# Substitutions in an antibody Fv modelled against an Rrf2 family regulator

The target is an Rrf2 family transcriptional regulator from Hyphomicrobiales, possibly a single domain of it.

Target sequence: MRLTIHSDLAFRTLILLAAAGEEGVDIPKIAKTYDVSENHLRKVAQRLAQFGWVTSTRGRGGGLRLGVEPDKIFIGEVLRRMETDFALVDCLGHAPERCLITGNCGLQNIFGEALRAWFKVLDQYTLADALSRSRGLEKALQLG

Starting Fv: VH: DVQLQESGPSLVKPSQTLSLTCSVTGDSVKNGEWSWIRKFPGNRLEYMGFVDPKGETTYNPSLKSRISITRDTSKNQYYLDLNSVTTEDTATYYCANLSRGYWGQGTLVTVSA VL: DIVLTQSPATLSVTPGNSVSLSCRASQSVRSYLHWYQQKSHESPRLLIKYGHVLASGIPSRFSGSGSGTDFTLSINSVETEDFGMYFCQQRFRNSYTFGGGTKLEIK

Here is the predicted structure of the unmutated complex.
């Protein structure tokens, strides 16, 4: 099970901005740091800005900073907004043949319970917790 | 540039209400948490409370019966009212946005007959 | 209330030497612990956020470490402008408290 590249970049961007502080980080630098296209990063940033988690430092396209403090950015909520599919098996996802086990809700119920438990854990943590576990981030990302 | 400036009386009599104003420039009081902190003689700092972006307040439990924090978004100001003061309320009062590290200069308020 | 105990209360140091200041919480604050400097007749200044993140404009000789209950502020090669009071603050959940402070003084 993996996050999409979209969600992974969203979390990586948030962590980098949390470490950079009020001055923020230019979009070209973020894209180079994570070896992604600037266009992809701009789409992720637009989505994050929609929820108030990032904002521009000097208008659109210049740079990014956090729009709220790290302790107000909940890991579970970011995941819910950035991911569109949480299916764990083909019969729970976009697979059209999931109905071959007609009337069997037992396996779907079990994985549904696991998914709810997973979010229950993630909802206890904020970006601040992730930042505390990312020692040396400023130096590794050349933020100063 | 974000600047915070406290204003209000420097002398208040016991049993009266201490009222202070924080004027904010360079940012909106609708953004983030806006706090009042005081520093007693002897360098002890006490967090008093804050108003959040929704206009909701959270107070230090030791002050909750006497404190009110309000804001006026049209003037970009927020306020402290501390009721029924005693000489133990003598302190330097600061307005602040703690998360961003912005503090006013502080204003000394003396409570004395 | 979460009590923050800072030690030592006073620390005398010759400029150029390095020091460490301690802040201990009465219960875990995870990494929701911040450090402030306050010089005479000045407002407090944010130094370190979330245990280890250097605030904007703060010299790299300042660093923070720790999590849970034990936190350290380190100053490598103390400069004369560094003398003053140092406070830790926690903002874990709805409990916002300050430590009693450490005075950093010359000699």
């Amino acid at each position: 099970m993996r996050l999409t590249i979209h969600s992974d970049l969203a979390f990586r961007t948030l962590i980098l901005l949390a470490a950079a502080g009020e001055e923020g980080v230019d979009i070209p630098k973020i894209a180079k740091t994570y070896d992604v296209s600037e266009n992809h990063l701009r789409k992720v940033a637009q989505r994050l800005a929609q929820f108030g988690w990032v904002t521009s430092t000097r208008g659109r396209g210049g740079g990014l900073r956090l729009g709220v403090e790290p302790d107000k950015i909940f890991i579970g909520e970011v995941l819910r907004r950035m991911e569109t599919d949480f299916a764990l098996v083909d019969c729970l996802g976009h697979a059209p043949e999931r109905c071959l086990i007609t009337g069997n809700c037992g396996l779907q119920n079990i994985f549904g319970e696991a998914l709810r438990a997973w979010f229950k854990v993630l909802d206890q943590y904020t970006l601040a917790d992730a930042l505390s576990r990312s020692r040396g981030l400023e130096k590794a990302l050349q933020l100063g | 540039d974000v600047q915070l400036q406290e204003s209000g009386p420097s002398l208040v009599k016991p049993s009266q209400t201490l009222s202070l104003t924080c004027s904010v420039t360079g940012d909106s009081v609708k953004n983030g948490e806006w706090s009042w902190i005081r520093k007693f003689p002897g360098n002890r700092l006490e967090y008093m409370g804050f108003v959040d972006p929704k206009g909701e307040t959270t107070y230090n439990p030791s002050l909750k019966s006497r404190i009110s924090i309000t804001r006026d978004t049209s003037k970009n100001q927020y306020y402290l009212d501390l009721n029924s003061v005693t000489t133990e309320d003598t302190a330097t009062y600061y307005c602040a946005n703690l998360s961003r590290g912005y503090w006013g200069q502080g204003t000394l308020v003396t409570v004395s007959a | 209330d979460i009590v923050l105990t800072q030690s030592p209360a006073t620390l005398s140091v010759t400029p150029g030497n390095s020091v460490s200041l301690s802040c201990r919480a009465s219960q875990s604050v995870r990494s929701y612990l911040h450090w402030y400097q306050q010089k005479s007749h000045e407002s407090p200044r944010l130094l370190i956020k979330y245990g280890h993140v250097l605030a904007s404009g703060i010299p790299s000789r300042f660093s923070g470490s720790g999590s849970g209950t034990d936190f350290t502020l380190s100053i490598n090669s103390v400069e004369t402008e560094d003398f003053g009071m140092y406070f830790c603050q926690q903002r874990f959940r709805n409990s916002y408290t300050f430590g009693g402070g450490t005075k950093l003084e010359i000699k």

Binder residues are labelled heavy or light and numbered sequentially along each chain, not by an antibody scheme; unlabelled residues belong to the target. The site centres on the Glu69–Lys72 loop and the largely helical stretch from Gln124 to Ser132, with Glu22 and Arg65 alongside. All structures and outcomes here are computed, not measured.

## Heavy Leu98Glu + heavy Arg100Lys + light Leu54Arg

Heavy Arg100 forms a salt bridge with Glu22 but lies near the like-charged Arg65; neither leucine makes steady contact. Bearing these substitutions, the binder is predicted to bind more strongly than the starting design, and it becomes the current lead.

Heavy Lys100 rests against Glu69, the other new residues stay off the target, and light Ser31 loses its hydrogen bond to Ser132. Eased repulsion from Arg65 may contribute, but the contacts do not clearly explain the gain.

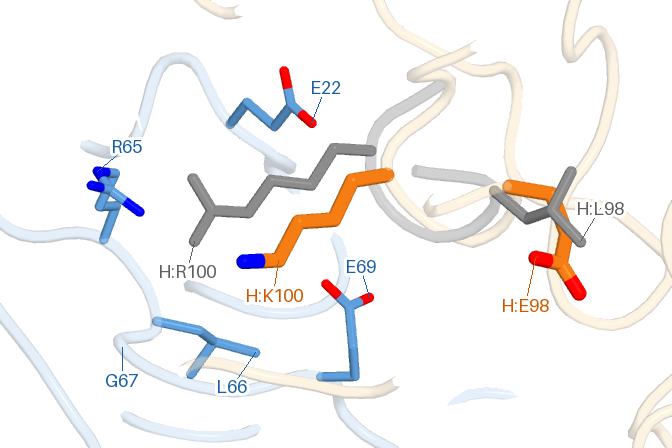
Heavy Arg100Lys and Leu98Glu with Glu22, Arg65 and Glu69 (old side chains gray, new ones orange, target residues blue). In every panel, a dashed line is a polar contact in that particular model; the discussion ignores those that don't recur across predictions.

## Light Val29Ile + light Val53Tyr

Light Val29 has no steady contact, while light Val53 packs against Leu131. The predicted binding call is a gain, and both substitutions are carried forward.

Light Tyr53 keeps the packing and adds hydrogen bonds to the backbone of Leu131 and Ser134, which valine's side chain cannot make. This is the likelier source of the gain, although light Ile29, still off the target, could act indirectly.

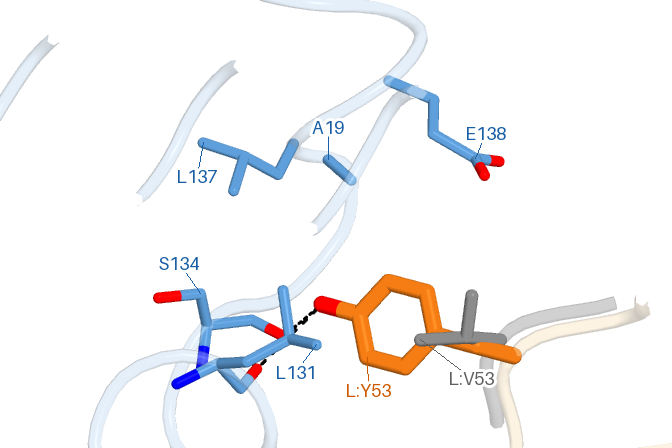
Light Val53Tyr with Leu131, Ser134 and Leu137.

## Heavy Asn31Ser + heavy Pro53Arg

Neither original residue touches the target steadily. In the model, this candidate performs about like the current lead, which is retained.

Heavy Arg53 reaches Val68, while heavy Ser31 makes no contact. The added packing brings no evident net benefit in this pairing.

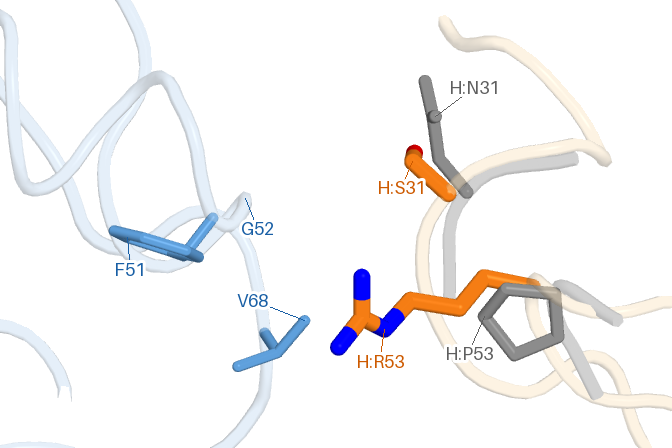
Heavy Pro53Arg and Asn31Ser with Phe51, Gly52 and Val68.

## Heavy Tyr102Arg + light Arg30Gly + light Lys49Arg

Heavy Tyr102 grazes Glu22, and light Lys49, a framework residue, pairs with Glu69. Light Arg30 forms a salt bridge with Asp129, packs against Tyr125 and hydrogen-bonds to the Gln124 backbone. Predicted binding drops sharply, and the candidate is set aside.

Heavy Arg102 and light Gly30 make no steady contact, and light Arg49 turns to the backbone of Ala18 and Ala19. Light Tyr50 and light Arg91 also lose Asp71. Giving up three salt bridges probably outweighs the few contacts gained.

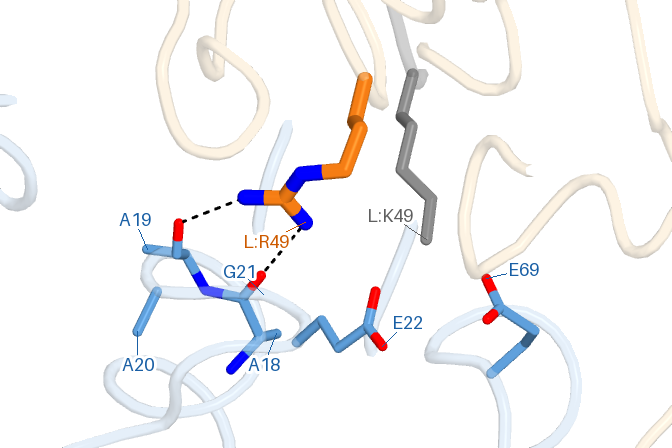
Light Lys49Arg with Ala18, Ala19 and Glu69.

## Heavy Ser99Arg + light Tyr32Ile + light Tyr53His

Heavy Ser99 lies against Glu69, and light Tyr53 holds Leu131 and Ser134. Light Tyr32 packs against Asp71, Ala128 and Asp129 and hydrogen-bonds to Thr126 and Asp129. This variant is a far weaker predicted binder than the current lead.

The model cannot place it reliably. Losing two hydrogen-bonding tyrosines is a plausible cause, as is crowding by heavy Arg99.

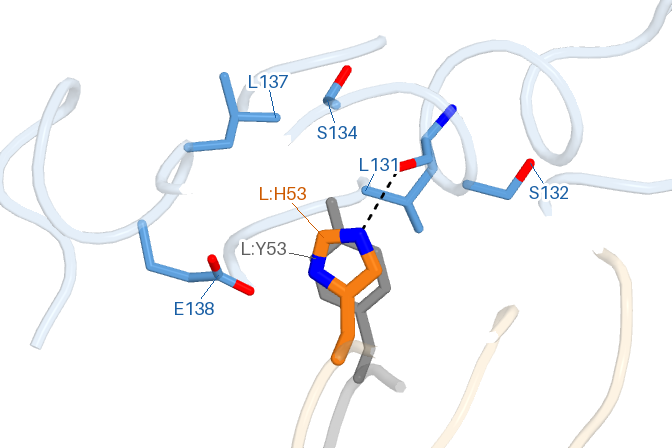
Light Tyr53His with Leu131, Ser132 and Ser134.

## Heavy Glu33Gln + heavy Ser99Glu + light Tyr50Val

Heavy Glu33 pairs with Lys72, and heavy Ser99 touches Glu69. Light Tyr50 covers Pro70, Asp71 and Ala128 and hydrogen-bonds to Asp71. Together, the substitutions greatly weaken the modelled interaction.

No dependable binding geometry emerges. Each change could hurt: glutamine lacks the charge for Lys72, glutamate may repel Glu69, and valine has neither tyrosine's ring nor its hydroxyl.

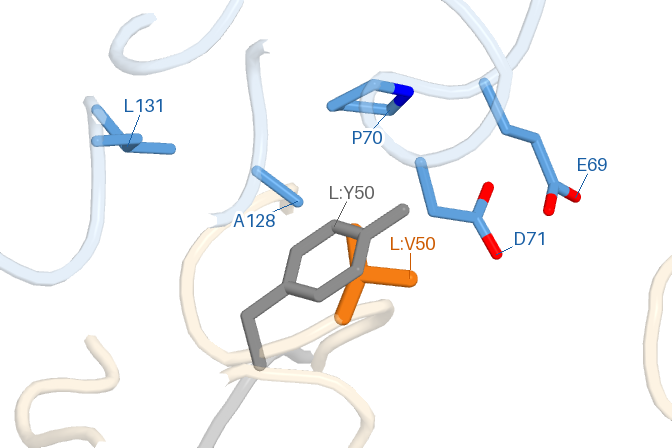
Light Tyr50Val with Pro70, Asp71 and Ala128.

## Heavy Lys100Arg + light Arg30Met

Heavy Lys100 sits near Arg65 in the current lead, and light Arg30 engages Gln124, Tyr125 and Asp129. With both replaced, the binder is expected to bind far less strongly.

Its placement is uncertain. Because the starting design accommodates heavy Arg100, suspicion falls mainly on light Met30, which is long but has no charge to offer Asp129.

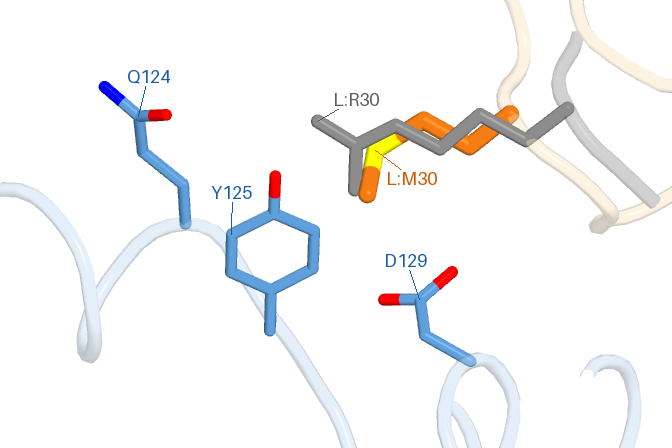
Light Arg30Met with Gln124, Tyr125 and Asp129.

## Heavy Ser99Ala + light Arg91Tyr

Heavy Ser99 contacts Glu69, and light Arg91 forms a salt bridge with Asp71. The computed call is a large loss.

The model settles on no trustworthy arrangement. Tyrosine cannot balance the charge of Asp71, and alanine removes a hydroxyl beside Glu69; either may matter.

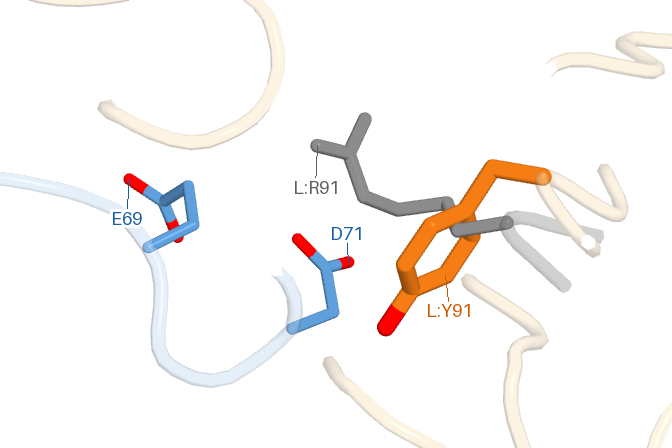
Light Arg91Tyr with Glu69 and Asp71, the variant overlaid on the earlier design's pose.

## Light Tyr32Ile + light Tyr53Phe

Light Tyr32 hydrogen-bonds to Thr126 and Asp129, and light Tyr53 to the backbone of Leu131 and Ser134. The candidate falls far short of the current lead in the prediction.

Light Ile32 retains only Ala128, while light Phe53 packs against Leu131 and Glu138. The hydrogen bonds at both positions disappear, and a new salt bridge from heavy Asp27 to Arg65 does not compensate. Hydrophobic packing alone appears insufficient here.

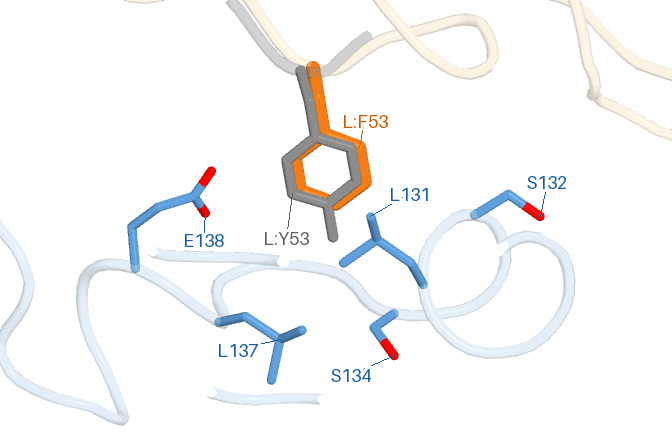
Light Tyr53Phe with Leu131, Ser134 and Glu138.

## Heavy Pro53Arg + light Ser31Gly

Heavy Pro53 is off the target, and light Ser31 only brushes Ser132. Binding rises, according to the model, and this candidate becomes the current lead.

Heavy Arg53 packs against Val68, light Gly31 remains marginally in touch with Ser132, and light His52 gains a hydrogen bond to the Ser134 backbone. Heavy Pro53Arg gave no gain alongside heavy Asn31Ser, so glycine may help the light chain settle, though its effect is not isolated.

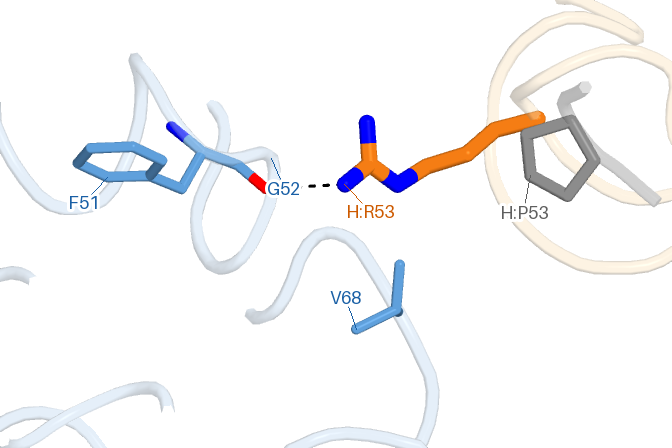
Heavy Pro53Arg with Phe51, Gly52 and Val68.

## Heavy Asn31Ser + heavy Thr58Leu

Heavy Asn31 now skims Arg65, while heavy Thr58 has no steady contact. The variant is little different from the current lead in predicted binding and is not adopted.

Neither new residue engages the target, consistent with both positions being peripheral.

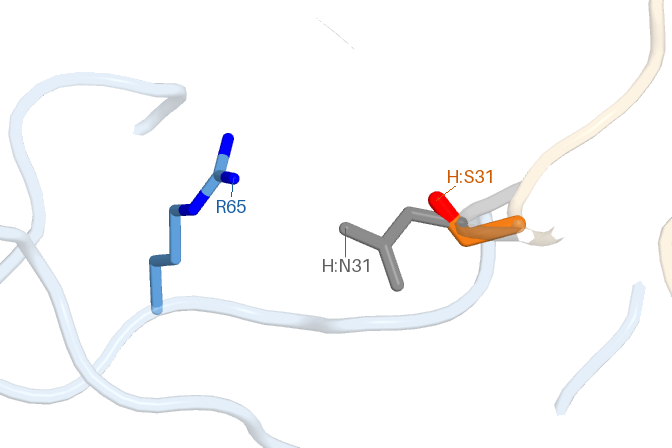
Heavy Asn31Ser with Arg65.

## Heavy Asn31Ser + heavy Lys54Arg + heavy Lys100Arg

Heavy Asn31 skims Arg65, heavy Lys54 is off the target, and heavy Lys100 packs against Glu22 near Arg65. The substitutions leave the modelled interaction at about the same strength, and the current lead stands.

Heavy Arg100 forms salt bridges with Glu22 and Glu69, and both it and heavy Ser31 hydrogen-bond to the Gly67 backbone; heavy Arg54 makes no contact. However, light Lys49 loses Glu69 and Arg65 remains close, so the changes may cancel.

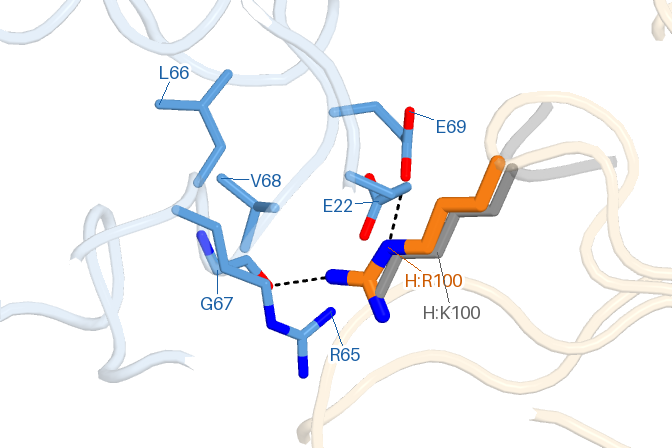
Heavy Lys100Arg with Glu22, Arg65, Gly67 and Glu69.

## Heavy Asn31Ser + heavy Lys100Arg

The same residues near Arg65 and Glu22 are replaced, this time keeping heavy Lys54. Predicted binding strength is essentially unchanged, and the current lead is kept.

Heavy Arg100 again takes Glu69 as light Lys49 loses it. Further hydrogen bonds to the Leu66–Gly67 backbone bring no clear advantage, and heavy Lys54Arg appears to have mattered little.

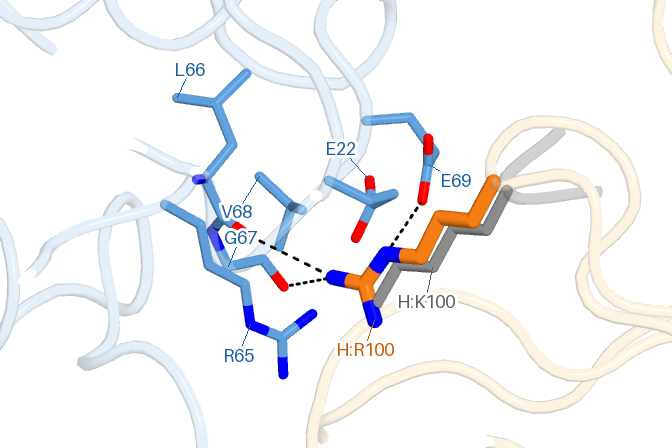
Heavy Lys100Arg with Glu22, Leu66, Gly67 and Glu69.

## Heavy Tyr102Leu + light Gly31Phe

Heavy Tyr102 and light Gly31 make only glancing contact with Glu22 and Ser132, respectively. The predicted call is a large loss.

Heavy Leu102 leaves the target. Light Phe31 packs against Ser132, but light Tyr50 loses Leu131 and light His52 loses its bond to Ser134. The bulky ring may push these neighbours away, although the heavy substitution could also contribute.

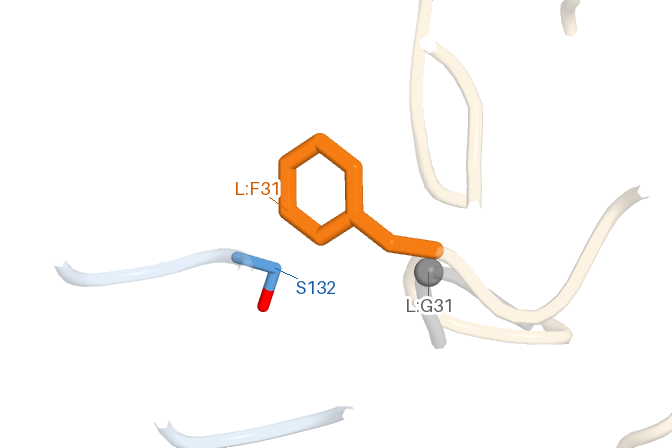
Light Gly31Phe with Ser132.

## Heavy Tyr102Phe + light Tyr96Asp

Heavy Tyr102 grazes Glu22, and light Tyr96 hydrogen-bonds to Lys72. In the model, the candidate substantially underperforms the current lead.

No reliable complex is obtained. Aspartate might seem suited to Lys72, but it is much shorter than tyrosine and may be repelled by Asp71. A cost from heavy Phe102 cannot be excluded.

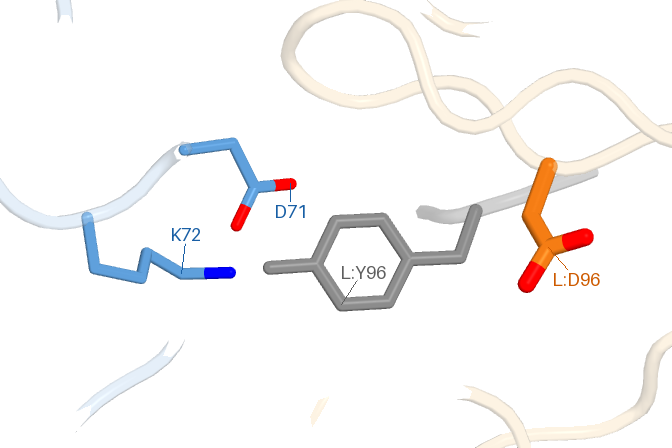
Light Tyr96Asp with Asp71 and Lys72.

## Heavy Arg53Asn + light Tyr96Glu

Heavy Arg53 rests on Val68, and light Tyr96 bonds to Lys72. Computed binding drops steeply, leaving the current lead in place.

Neither replacement makes steady contact, and heavy Glu33 loses its packing against Lys72. Both acids tried at light 96 accompany large predicted losses, suggesting that charge does not replace tyrosine's reach and shape, though neither is tested alone.

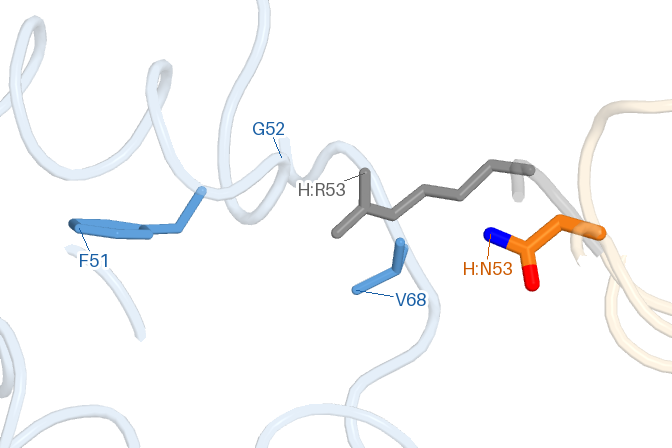
Heavy Arg53Asn with Phe51, Gly52 and Val68.

## The resulting design

The best design carries heavy Pro53Arg + Leu98Glu + Arg100Lys and light Val29Ile + Ser31Gly + Val53Tyr + Leu54Arg. It is predicted to bind far better than the starting design, with a confidently modelled interface.

Final Fv: VH: DVQLQESGPSLVKPSQTLSLTCSVTGDSVKNGEWSWIRKFPGNRLEYMGFVDRKGETTYNPSLKSRISITRDTSKNQYYLDLNSVTTEDTATYYCANESKGYWGQGTLVTVSA VL: DIVLTQSPATLSVTPGNSVSLSCRASQSIRGYLHWYQQKSHESPRLLIKYGHYRASGIPSRFSGSGSGTDFTLSINSVETEDFGMYFCQQRFRNSYTFGGGTKLEIK

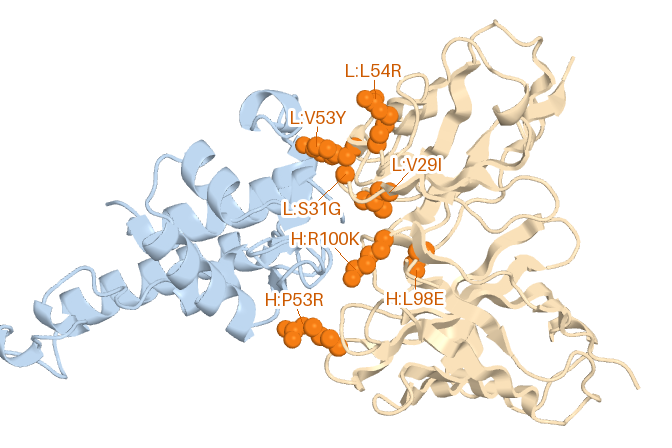
The final complex, with the target pale blue, the binder pale orange and side chains that differ from the start as orange spheres.

## What the predictions favor

The predictions favor complementary charges around a core of light-chain tyrosines. Light Arg30, Lys49 and Arg91 meet the target's Asp129, Glu69 and Asp71, while heavy Glu33 and Asp27 meet its Lys72 and Arg65. Light Tyr32, Tyr50 and Tyr53 combine packing with hydrogen bonds from Asp71 across to Ser134, supported by light His52, and light Tyr96 reaches Lys72.

Small residues appear to suit light 31 and heavy 99, the latter as a serine bonding to Glu69. Heavy Arg53 supplies packing against Val68, and heavy 100 accepts lysine or arginine.

Since the substitutions came in groups, individual preferences remain inferences. The predictions argue against neutralizing the charge pairs, replacing the interface tyrosines with purely hydrophobic residues, adding bulk at light 31 or placing an acid at light 96.